Client: The target is the opioid growth factor receptor (OGFr) conserved domain-containing protein from Cyanobacteriota, possibly just one domain of it. The binder is a minibinder of 82 residues.

Target sequence: MNALLSFYRGESANPEGRKLEDIWIWQRDRLENVHNYIQWLFPLPEPSRFNATAPLLDEAVIQAFLSNKELRKRLFRSFKLMLDFYGLQCVTSKELGVQISKAANFTSRKPFWLRPMNHNHLRITRILRSLTLLGLSAYSKAFLTCLQELYQEDPKAIDPKTMEFWTKAV

Starting binder sequence: QKDIYANMSKFEKKALKKALKIAKKKGHKAAGKALFKYLMGDDHGPYTDKEQEKYAKKLAKAFKEADKSGDDEAVFDKIFSQ

Modelled complex:
Amino acid sequence: MNALLSFYRGESANPEGRKLEDIWIWQRDRLENVHNYIQWLFPLPEPSRFNATAPLLDEAVIQAFLSNKELRKRLFRSFKLMLDFYGLQCVTSKELGVQISKAANFTSRKPFWLRPMNHNHLRITRILRSLTLLGLSAYSKAFLTCLQELYQEDPKAIDPKTMEFWTKAV
Amino acid sequence: QKDIYANMSKFEKKALKKALKIAKKKGHKAAGKALFKYLMGDDHGPYTDKEQEKYAKKLAKAFKEADKSGDDEAVFDKIFSQ
């Protein structure tokens, strides 16, 4: 019984007593100010220096996500939550495939994350890498493309080193 | 500008408050180093020692300017308005 798989199936809470589906309905304030949920939504194989109790992604969990469309749908639901938090949206079309673009709420959401020295930039690195590892690499690439376009529009908002980290995460 | 200040997270405010205490006890350079690690020290943004020193010096300058003005919020403005 892997704790991360049980959490992502909605069968158990994480150590803070939070179920995946409960996090999906959190409001903006809670998503911004609580910091030890993001490692459960977007797990990685490396220990977190920020959250010592963060789950570690292992090969068995990776294979479970790669072979199970329902787990990937739940990961995408977590991604959609964060896209909305950033004022972004995901659109899929036959002509262009997966695209990430500004949502209607982008102007109101931009000030909370698209500025220098913002911790959400580290969250985005984690999101990009976790999506790539867990079978949603097309979405990770589309997100990076969107971030590159935002960088071109407002280069002062994103440190060039941050863009390097994001690029390497995909 | 007003929305930018209102939108600082509790995490960011806590990190800055901790760094301000370090500035009073150990000076602006130590505070700059601490704040950089609190905000940007994650596994997925590995800065070299040289890069960390560069950003820590920039933050130390912001603490020094705020200390001269007597306005701790000037550090917030300097860090988050760039």

What does the site look like, and how firm is the evidence?

Consultant: It is a mixed surface. Target helices supply acidic Glu32 and Asp159, basic Arg123, Arg126 and Lys161, and greasy Phe112, Leu122 and Phe165. Target loops add His35, Ser48 to Phe50, and Arg115 to Asn118. Every structure and every binding outcome here is computed, not measured at the bench. The starting design is the first reference.

Client: I'm thinking about Lys10Arg + Leu39Phe for the binder. Worth it?

Consultant: Probably not; binding is predicted to fall, so the reference stays. Lys10, in helix 1, packs against target Asn33 and makes a hydrogen bond to it through its backbone. Leu39, in helix 2, only grazes Met117, His119 and Leu122. With both mutations, the model no longer settles on a dependable placement. Both swaps keep the general character of the side chain, so the contacts don't explain the drop or say which one matters.

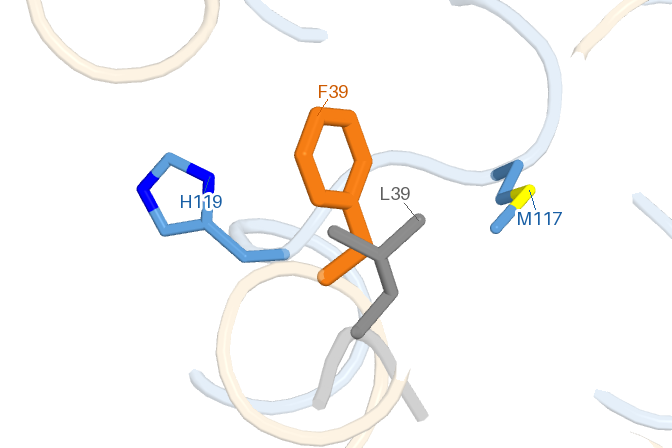
Close-up of Leu39Phe near target Met117 and His119, with the old side chain gray, the new one orange and the target blue. Each close-up shows one of several predicted models, with close polar atoms joined by dashes; the discussion ignores those that don't recur across predictions.

Client: True or false: compared with the reference, Met8Lys + Gln82Ser changes binding to the target very little.

Consultant: False; binding is predicted to deteriorate, and the reference is kept. Both residues sit at the edge: Met8, in a loop, lightly touches target Arg115, and Gln82, at the chain's end, lightly touches Lys156. The variant's pose is uncertain. Lys8 would put a positive charge near Arg115, which may contribute, but the round doesn't separate the two mutations.

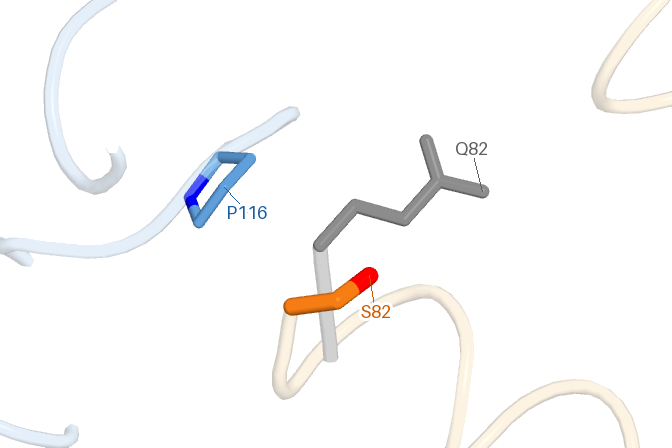
Close-up of Gln82Ser, with target Pro116 drawn.

Client: Does Glu12Trp + His44Thr improve complementarity at the interface with the target?

Consultant: No, predicted binding worsens, and the reference stands. Glu12, in helix 1, forms a salt bridge with target Arg115 and a hydrogen bond to Asn118, despite lying close to the like-charged Glu32. His44, in a loop, packs against the target's own Leu44. The modelled variant has no reliable placement. Trp12 cannot replace the negative charge facing Arg115, a likely part of the problem, though His44Thr changes too.

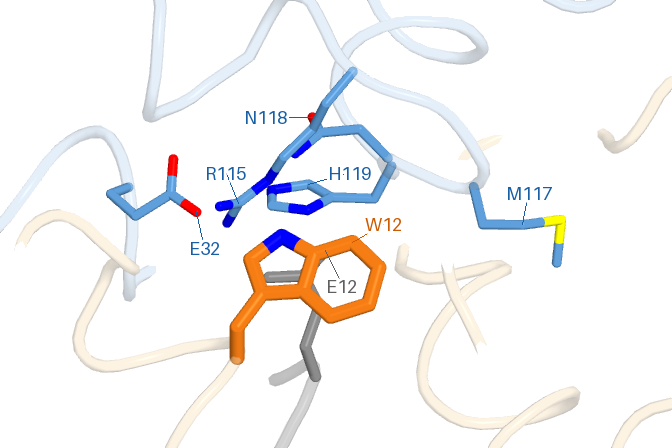
Close-up of Glu12Trp, with target Glu32, Arg115, Met117, Asn118 and His119 drawn.

Client: Give a verdict on Phe11Ser + His44Tyr: tighter, looser, or same binding?

Consultant: About the same, by prediction, so the reference doesn't change. Phe11, in helix 1, packs on target His35 and His119; Ser11 instead hydrogen-bonds to His35. Tyr44 trades the packing on Leu44 for a light touch on Leu122. Elsewhere, binder Asp43 loses its packing on Arg49 and its hydrogen bond to that residue's backbone, but packs on Arg126, while Tyr55 gains packing on Met117. The gains and losses may roughly cancel.

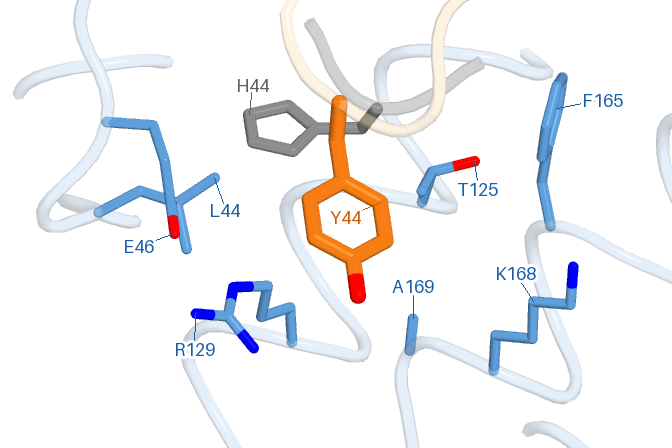
Close-up of His44Tyr, with target Leu44, Glu46, Thr125, Arg129, Phe165, Lys168 and Ala169 drawn.

Client: Might the Glu12Ala variant be expected to bind the target more poorly?

Consultant: Yes, poorer binding is expected, and the reference remains. This mutation stands alone, so the loss belongs to position 12. Ala12 is small and uncharged: it can form neither the salt bridge to target Arg115 nor the side-chain hydrogen bond to Asn118. It also removes the awkward closeness to Glu32, yet that relief doesn't appear to compensate. The predicted pose is no longer trustworthy.

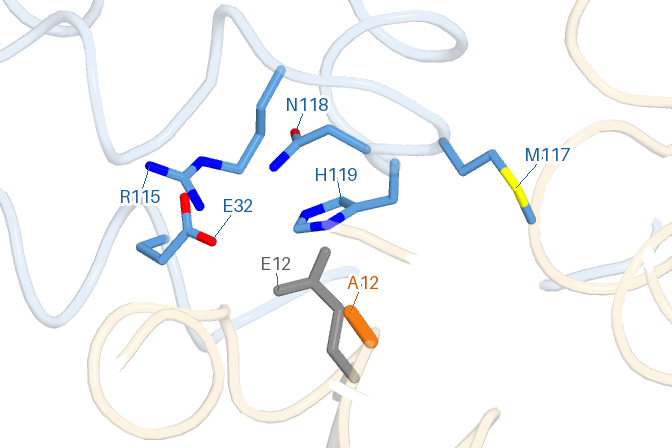
Close-up of Glu12Ala, with target Glu32, Arg115, Met117, Asn118 and His119 drawn.

Client: True or false: Glu12Ser + His44Asn would cost the binder some of its binding to the target.

Consultant: True, a loss of binding is predicted, and the reference holds. Ser12 is polar but neutral, so the charge pairing with target Arg115 cannot form. Asn44 replaces the histidine that packs on the target's Leu44. No firm placement emerges for the pair. The missing charge is a plausible cause, though the share due to Asn44 is unknown.

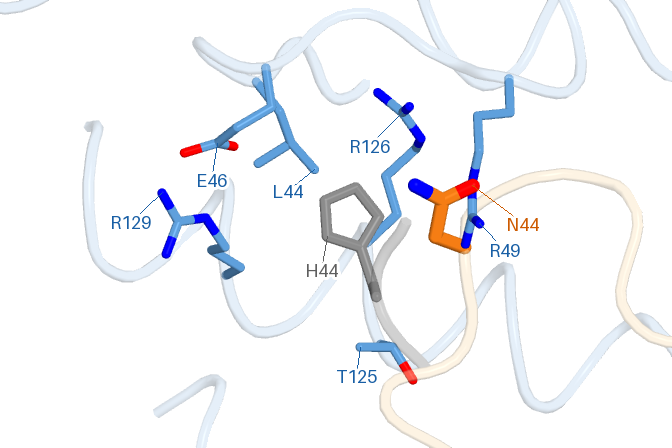
Close-up of His44Asn, the variant laid onto the earlier design's pose, with target Leu44, Glu46, Arg49, Thr125, Arg126 and Arg129 drawn.

Client: I'm thinking about Phe11Gln + Asp43Arg. Worth it?

Consultant: Probably not; predicted binding falls and the reference stays. Phe11 packs on target His35 and His119. Asp43, in a loop, packs on Ser48 and Arg49, with a salt bridge to Arg49 and a hydrogen bond to its backbone. Arg43 reverses that charge, so repulsion from Arg49 is a reasonable suspicion. The model gives no settled pose, and Phe11Gln may share the blame.

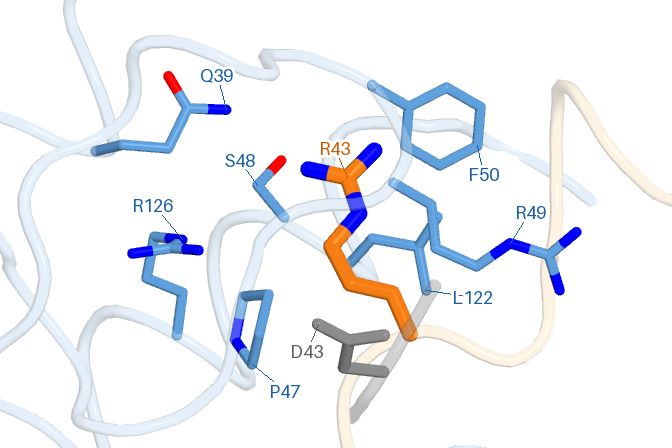
Close-up of Asp43Arg, with target Gln39, Pro47, Ser48, Arg49, Phe50, Leu122 and Arg126 drawn.

Client: True or false: compared with the reference, Glu12Gln changes binding to the target very little.

Consultant: False; binding is predicted to deteriorate, and the reference is unchanged. This is a telling single mutation, because glutamine is nearly the size of glutamate and can still hydrogen-bond. What it lacks is the negative charge that pairs with target Arg115. The inference is that charge, not just size or polarity, matters here. Again the modelled placement is unreliable.

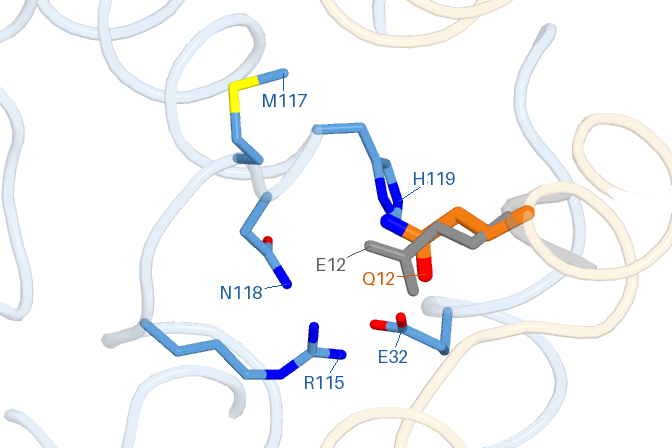
Close-up of Glu12Gln, the variant laid onto the earlier design's pose, with target Glu32, Arg115, Met117, Asn118 and His119 drawn.

Client: Does Glu12Ile + Tyr47Leu improve complementarity at the interface with the target?

Consultant: No, binding is predicted to worsen, and the reference carries on. Ile12 offers grease where Glu12 pairs with target Arg115. Tyr47, in a loop, packs on Lys161 and Phe165, and leucine gives up its aromatic ring. The variant's position on the target is left in doubt. Losing the charge at 12 fits the decline, but the effect of Tyr47Leu can't be isolated.

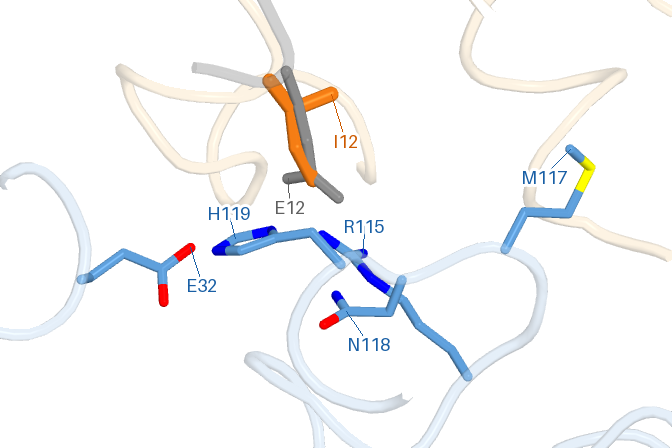
Close-up of Glu12Ile, with target Glu32, Arg115, Met117, Asn118 and His119 drawn.

Client: Give a verdict on Glu12Pro + Phe80Leu: tighter, looser, or same binding?

Consultant: Looser, by prediction; the reference stays put. Pro12 has no charge for target Arg115, and proline commonly disturbs a helix, which is where residue 12 lies. Phe80, in helix 4, also packs on Arg115, so both mutations affect the same target residue. The model finds no convincing pose, and their contributions remain tangled.

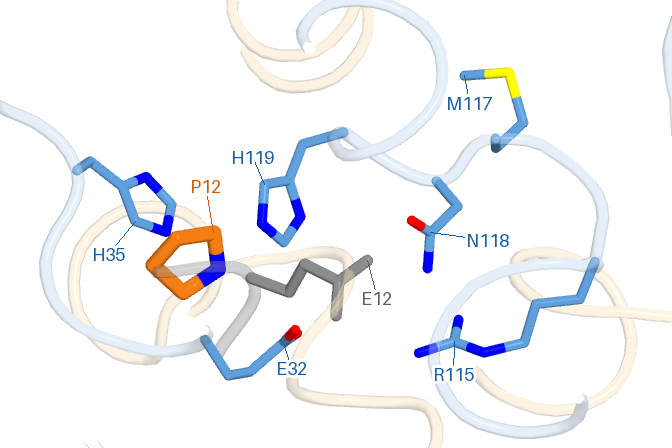
Close-up of Glu12Pro, the variant laid onto the earlier design's pose, with target Glu32, His35, Arg115, Met117, Asn118 and His119 drawn.

Client: Might the Glu12Gly + Tyr47Lys variant be expected to bind the target more poorly?

Consultant: Yes, poorer binding is expected, and the reference is retained. Gly12 has no side chain to offer target Arg115 or Asn118. Lys47 replaces an aromatic ring packed on Lys161 and Phe165 with a positive charge near Lys161. Either change could plausibly hurt, and the computed pose is too uncertain to apportion the loss.

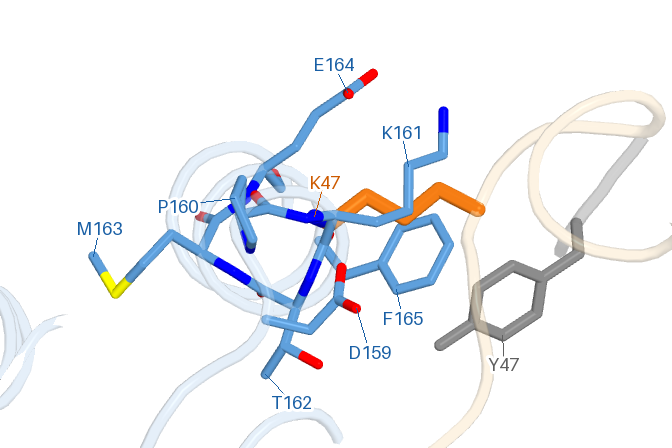
Close-up of Tyr47Lys, the variant laid onto the earlier design's pose, with target Asp159 to Phe165 drawn.

Client: True or false: Asn7Tyr would cost the binder some of its binding to the target.

Consultant: False; it is predicted to gain binding, and this variant becomes the new reference. Asn7, in the loop before helix 1, only brushes target Pro111, Phe112 and Arg115. Tyr7 packs on Pro111 and Phe112, and its backbone hydrogen-bonds to Arg115. An aromatic ring suits that greasy patch, which probably outweighs Asp43 losing its packing on Arg49 and its hydrogen bond to the Arg49 backbone.

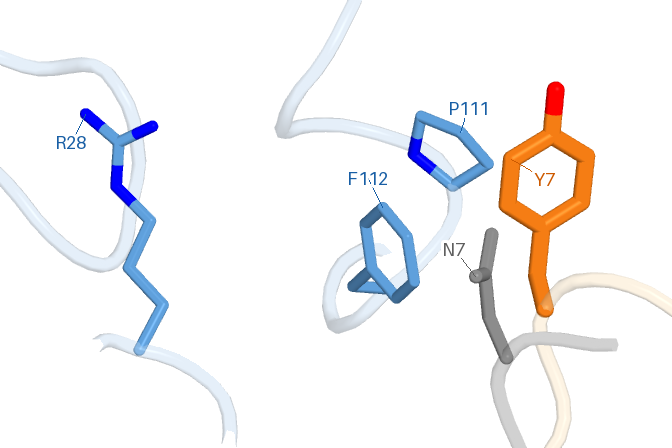
Close-up of Asn7Tyr, with target Arg28, Pro111 and Phe112 drawn.

Client: I'm thinking about Asp43Glu + Pro46Lys on top of that. Worth it?

Consultant: Probably, yes. A gain in binding is predicted, and the pair joins the reference. In the Tyr7 design, Asp43 forms a salt bridge with target Arg126. Glu43 gives that up, but packs on Leu122, Thr125 and Phe165 and hydrogen-bonds to Thr125. Lys46 still packs on Phe165, as Pro46 does. Binder Asp42 also gains a hydrogen bond to Ser48, while Ser9 loses one to Glu32 and Phe36 its packing on Met117. The longer Glu43 side chain may help by reaching more of the target, but the two mutations aren't separated.

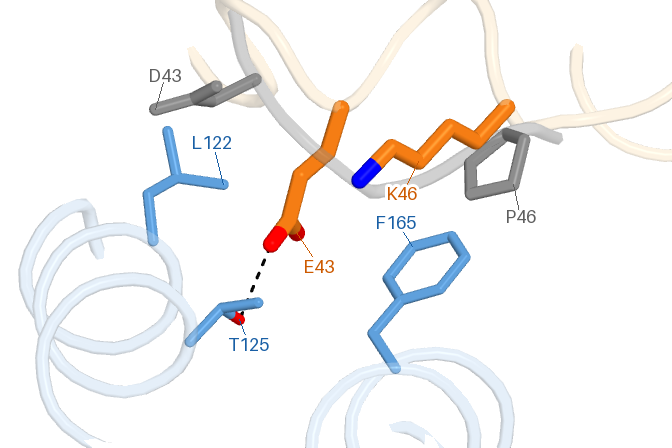
Close-up of Asp43Glu + Pro46Lys, the old binder laid onto the new pose, with target Leu122, Thr125 and Phe165 drawn.

Client: True or false: compared with the reference, Asp42Pro changes binding to the target very little.

Consultant: False; binding is predicted to deteriorate, and the reference keeps Asp42. That loop residue hydrogen-bonds to target Ser48 and to the backbone of Arg49. Pro42 packs on Phe50 instead, and its side chain cannot hydrogen-bond, a likely reason for the loss. The whole pose shifts as well: Glu43 loses its contacts with Thr125 and Phe165, while Ser9 regains its hydrogen bond to Glu32.

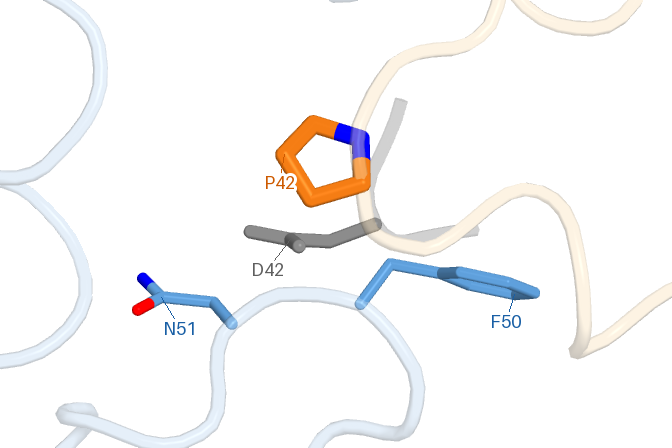
Close-up of Asp42Pro, the old binder laid onto the new pose, with target Phe50 and Asn51 drawn.

Client: Does Asp42Pro + His44Asp improve complementarity at the interface with the target?

Consultant: Yes, predicted binding improves, and both mutations enter the reference. Pro42 packs on target His35 and Phe50. His44 has no steady contact in the previous reference, but Asp44 hydrogen-bonds to Ser48 and to the backbones of Arg49 and Phe50, and forms a salt bridge with Arg126. In effect, Asp44 takes over the polar work Asp42 did. Since Asp42Pro alone is predicted to hurt, adding His44Asp makes the difference in this setting.

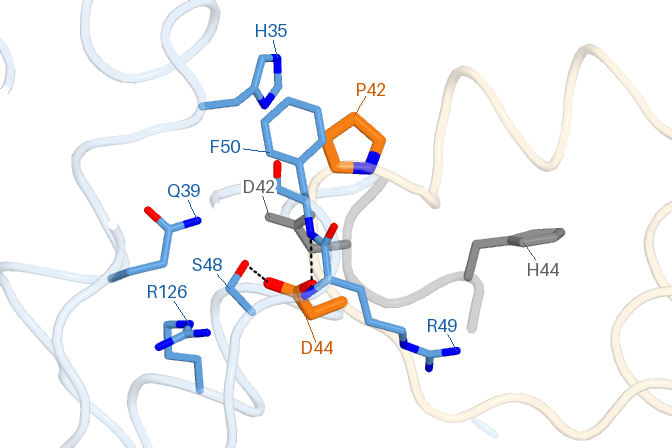
Close-up of Asp42Pro + His44Asp, the old binder laid onto the new pose, with target His35, Gln39, Ser48, Arg49, Phe50 and Arg126 drawn.

Client: Give a verdict on Gly45Glu: tighter, looser, or same binding?

Consultant: Much looser, by prediction, so the reference keeps Gly45. This loop glycine makes a backbone hydrogen bond to target Arg49, and Glu45 still makes it. Lys46 even gains packing on Phe165. The contacts therefore don't explain so large a drop; glycine's unusual backbone freedom may matter, but that is only a possibility.

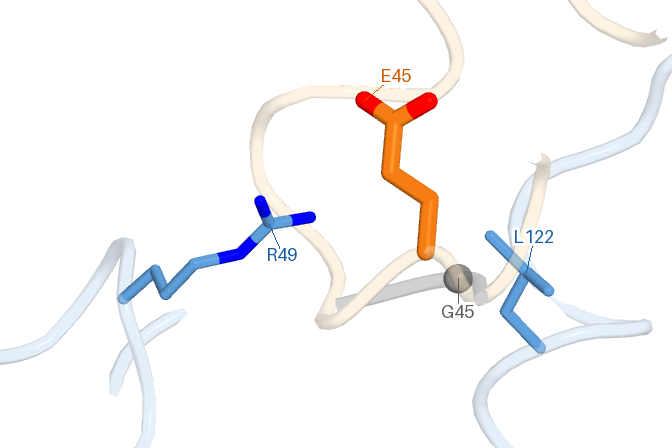
Close-up of Gly45Glu, with target Arg49 and Leu122 drawn.

Client: Might the Glu51Val variant be expected to bind the target more poorly?

Consultant: Yes, poorer binding is expected, and the reference is unchanged. Glu51, in helix 3, packs on target Lys161 and forms a salt bridge with it. Val51 keeps the packing but has no charge to pair with the lysine, the likeliest weakness. A new salt bridge from binder Lys54 to Asp159 doesn't appear to make up for it. Glu12 also loses its hydrogen bond to Asn118, and Tyr47 its packing on Phe165.

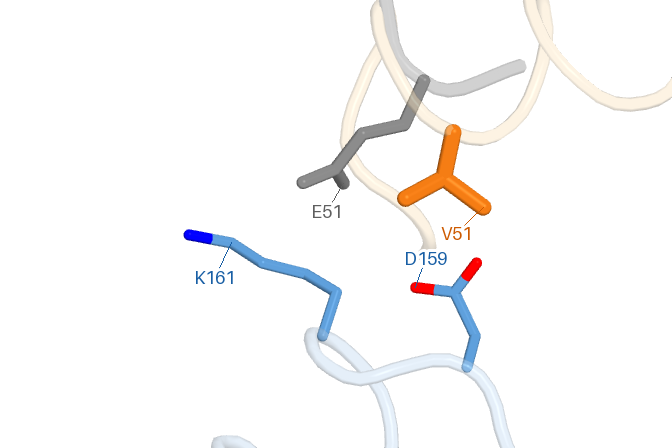
Close-up of Glu51Val, the old binder laid onto the new pose, with target Asp159 and Lys161 drawn.

Client: So which design comes out on top overall?

Consultant: The reference carrying Asn7Tyr, Asp42Pro, Asp43Glu, His44Asp and Pro46Lys. Its binding is predicted to be far better than the starting design's, with a confident modelled interface.

Best design sequence: QKDIYAYMSKFEKKALKKALKIAKKKGHKAAGKALFKYLMGPEDGKYTDKEQEKYAKKLAKAFKEADKSGDDEAVFDKIFSQ

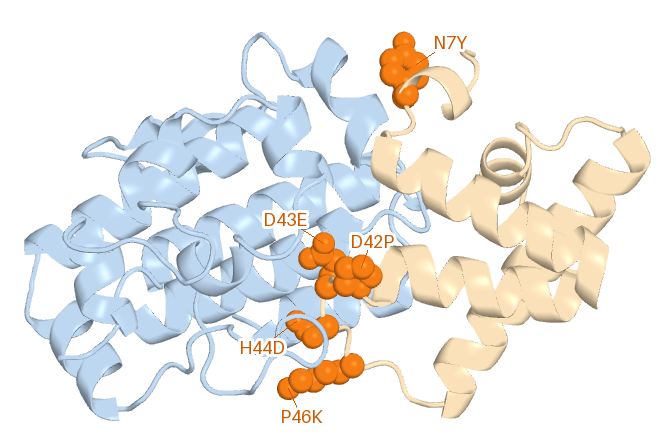
The whole complex, target pale blue and binder pale orange, with side chains that differ from the start as orange spheres.

Client: What does this target want from a binder?

Consultant: The predictions favor negative charge facing its basic residues. Position 12 is the clearest case: keep Glu to meet Arg115, since every replacement tried there is predicted to hurt, including Ala and Gln on their own. Glu51 plays a similar part against Lys161.

At position 7, they favor an aromatic side chain, Tyr, against Pro111 and Phe112. In the 42 to 46 loop, they favor an acid at 44 to engage Ser48, Arg49, Phe50 and Arg126 when Pro sits at 42; Pro42 without that acid is best avoided. Glu43 and Lys46 look favorable together, but their separate value is unknown. Gly45 is best left alone.

Some advice stays tentative. Tyr47 and Phe80 make sensible packing contacts, yet their replacements were only tried alongside changes at Glu12. Phe11 may be more flexible, since Ser11 with Tyr44 is predicted to hold binding steady, whereas Gln11 with Arg43 is not. Above all, the predictions caution against trading a charge that pairs with the target for a neutral side chain, even one of similar size.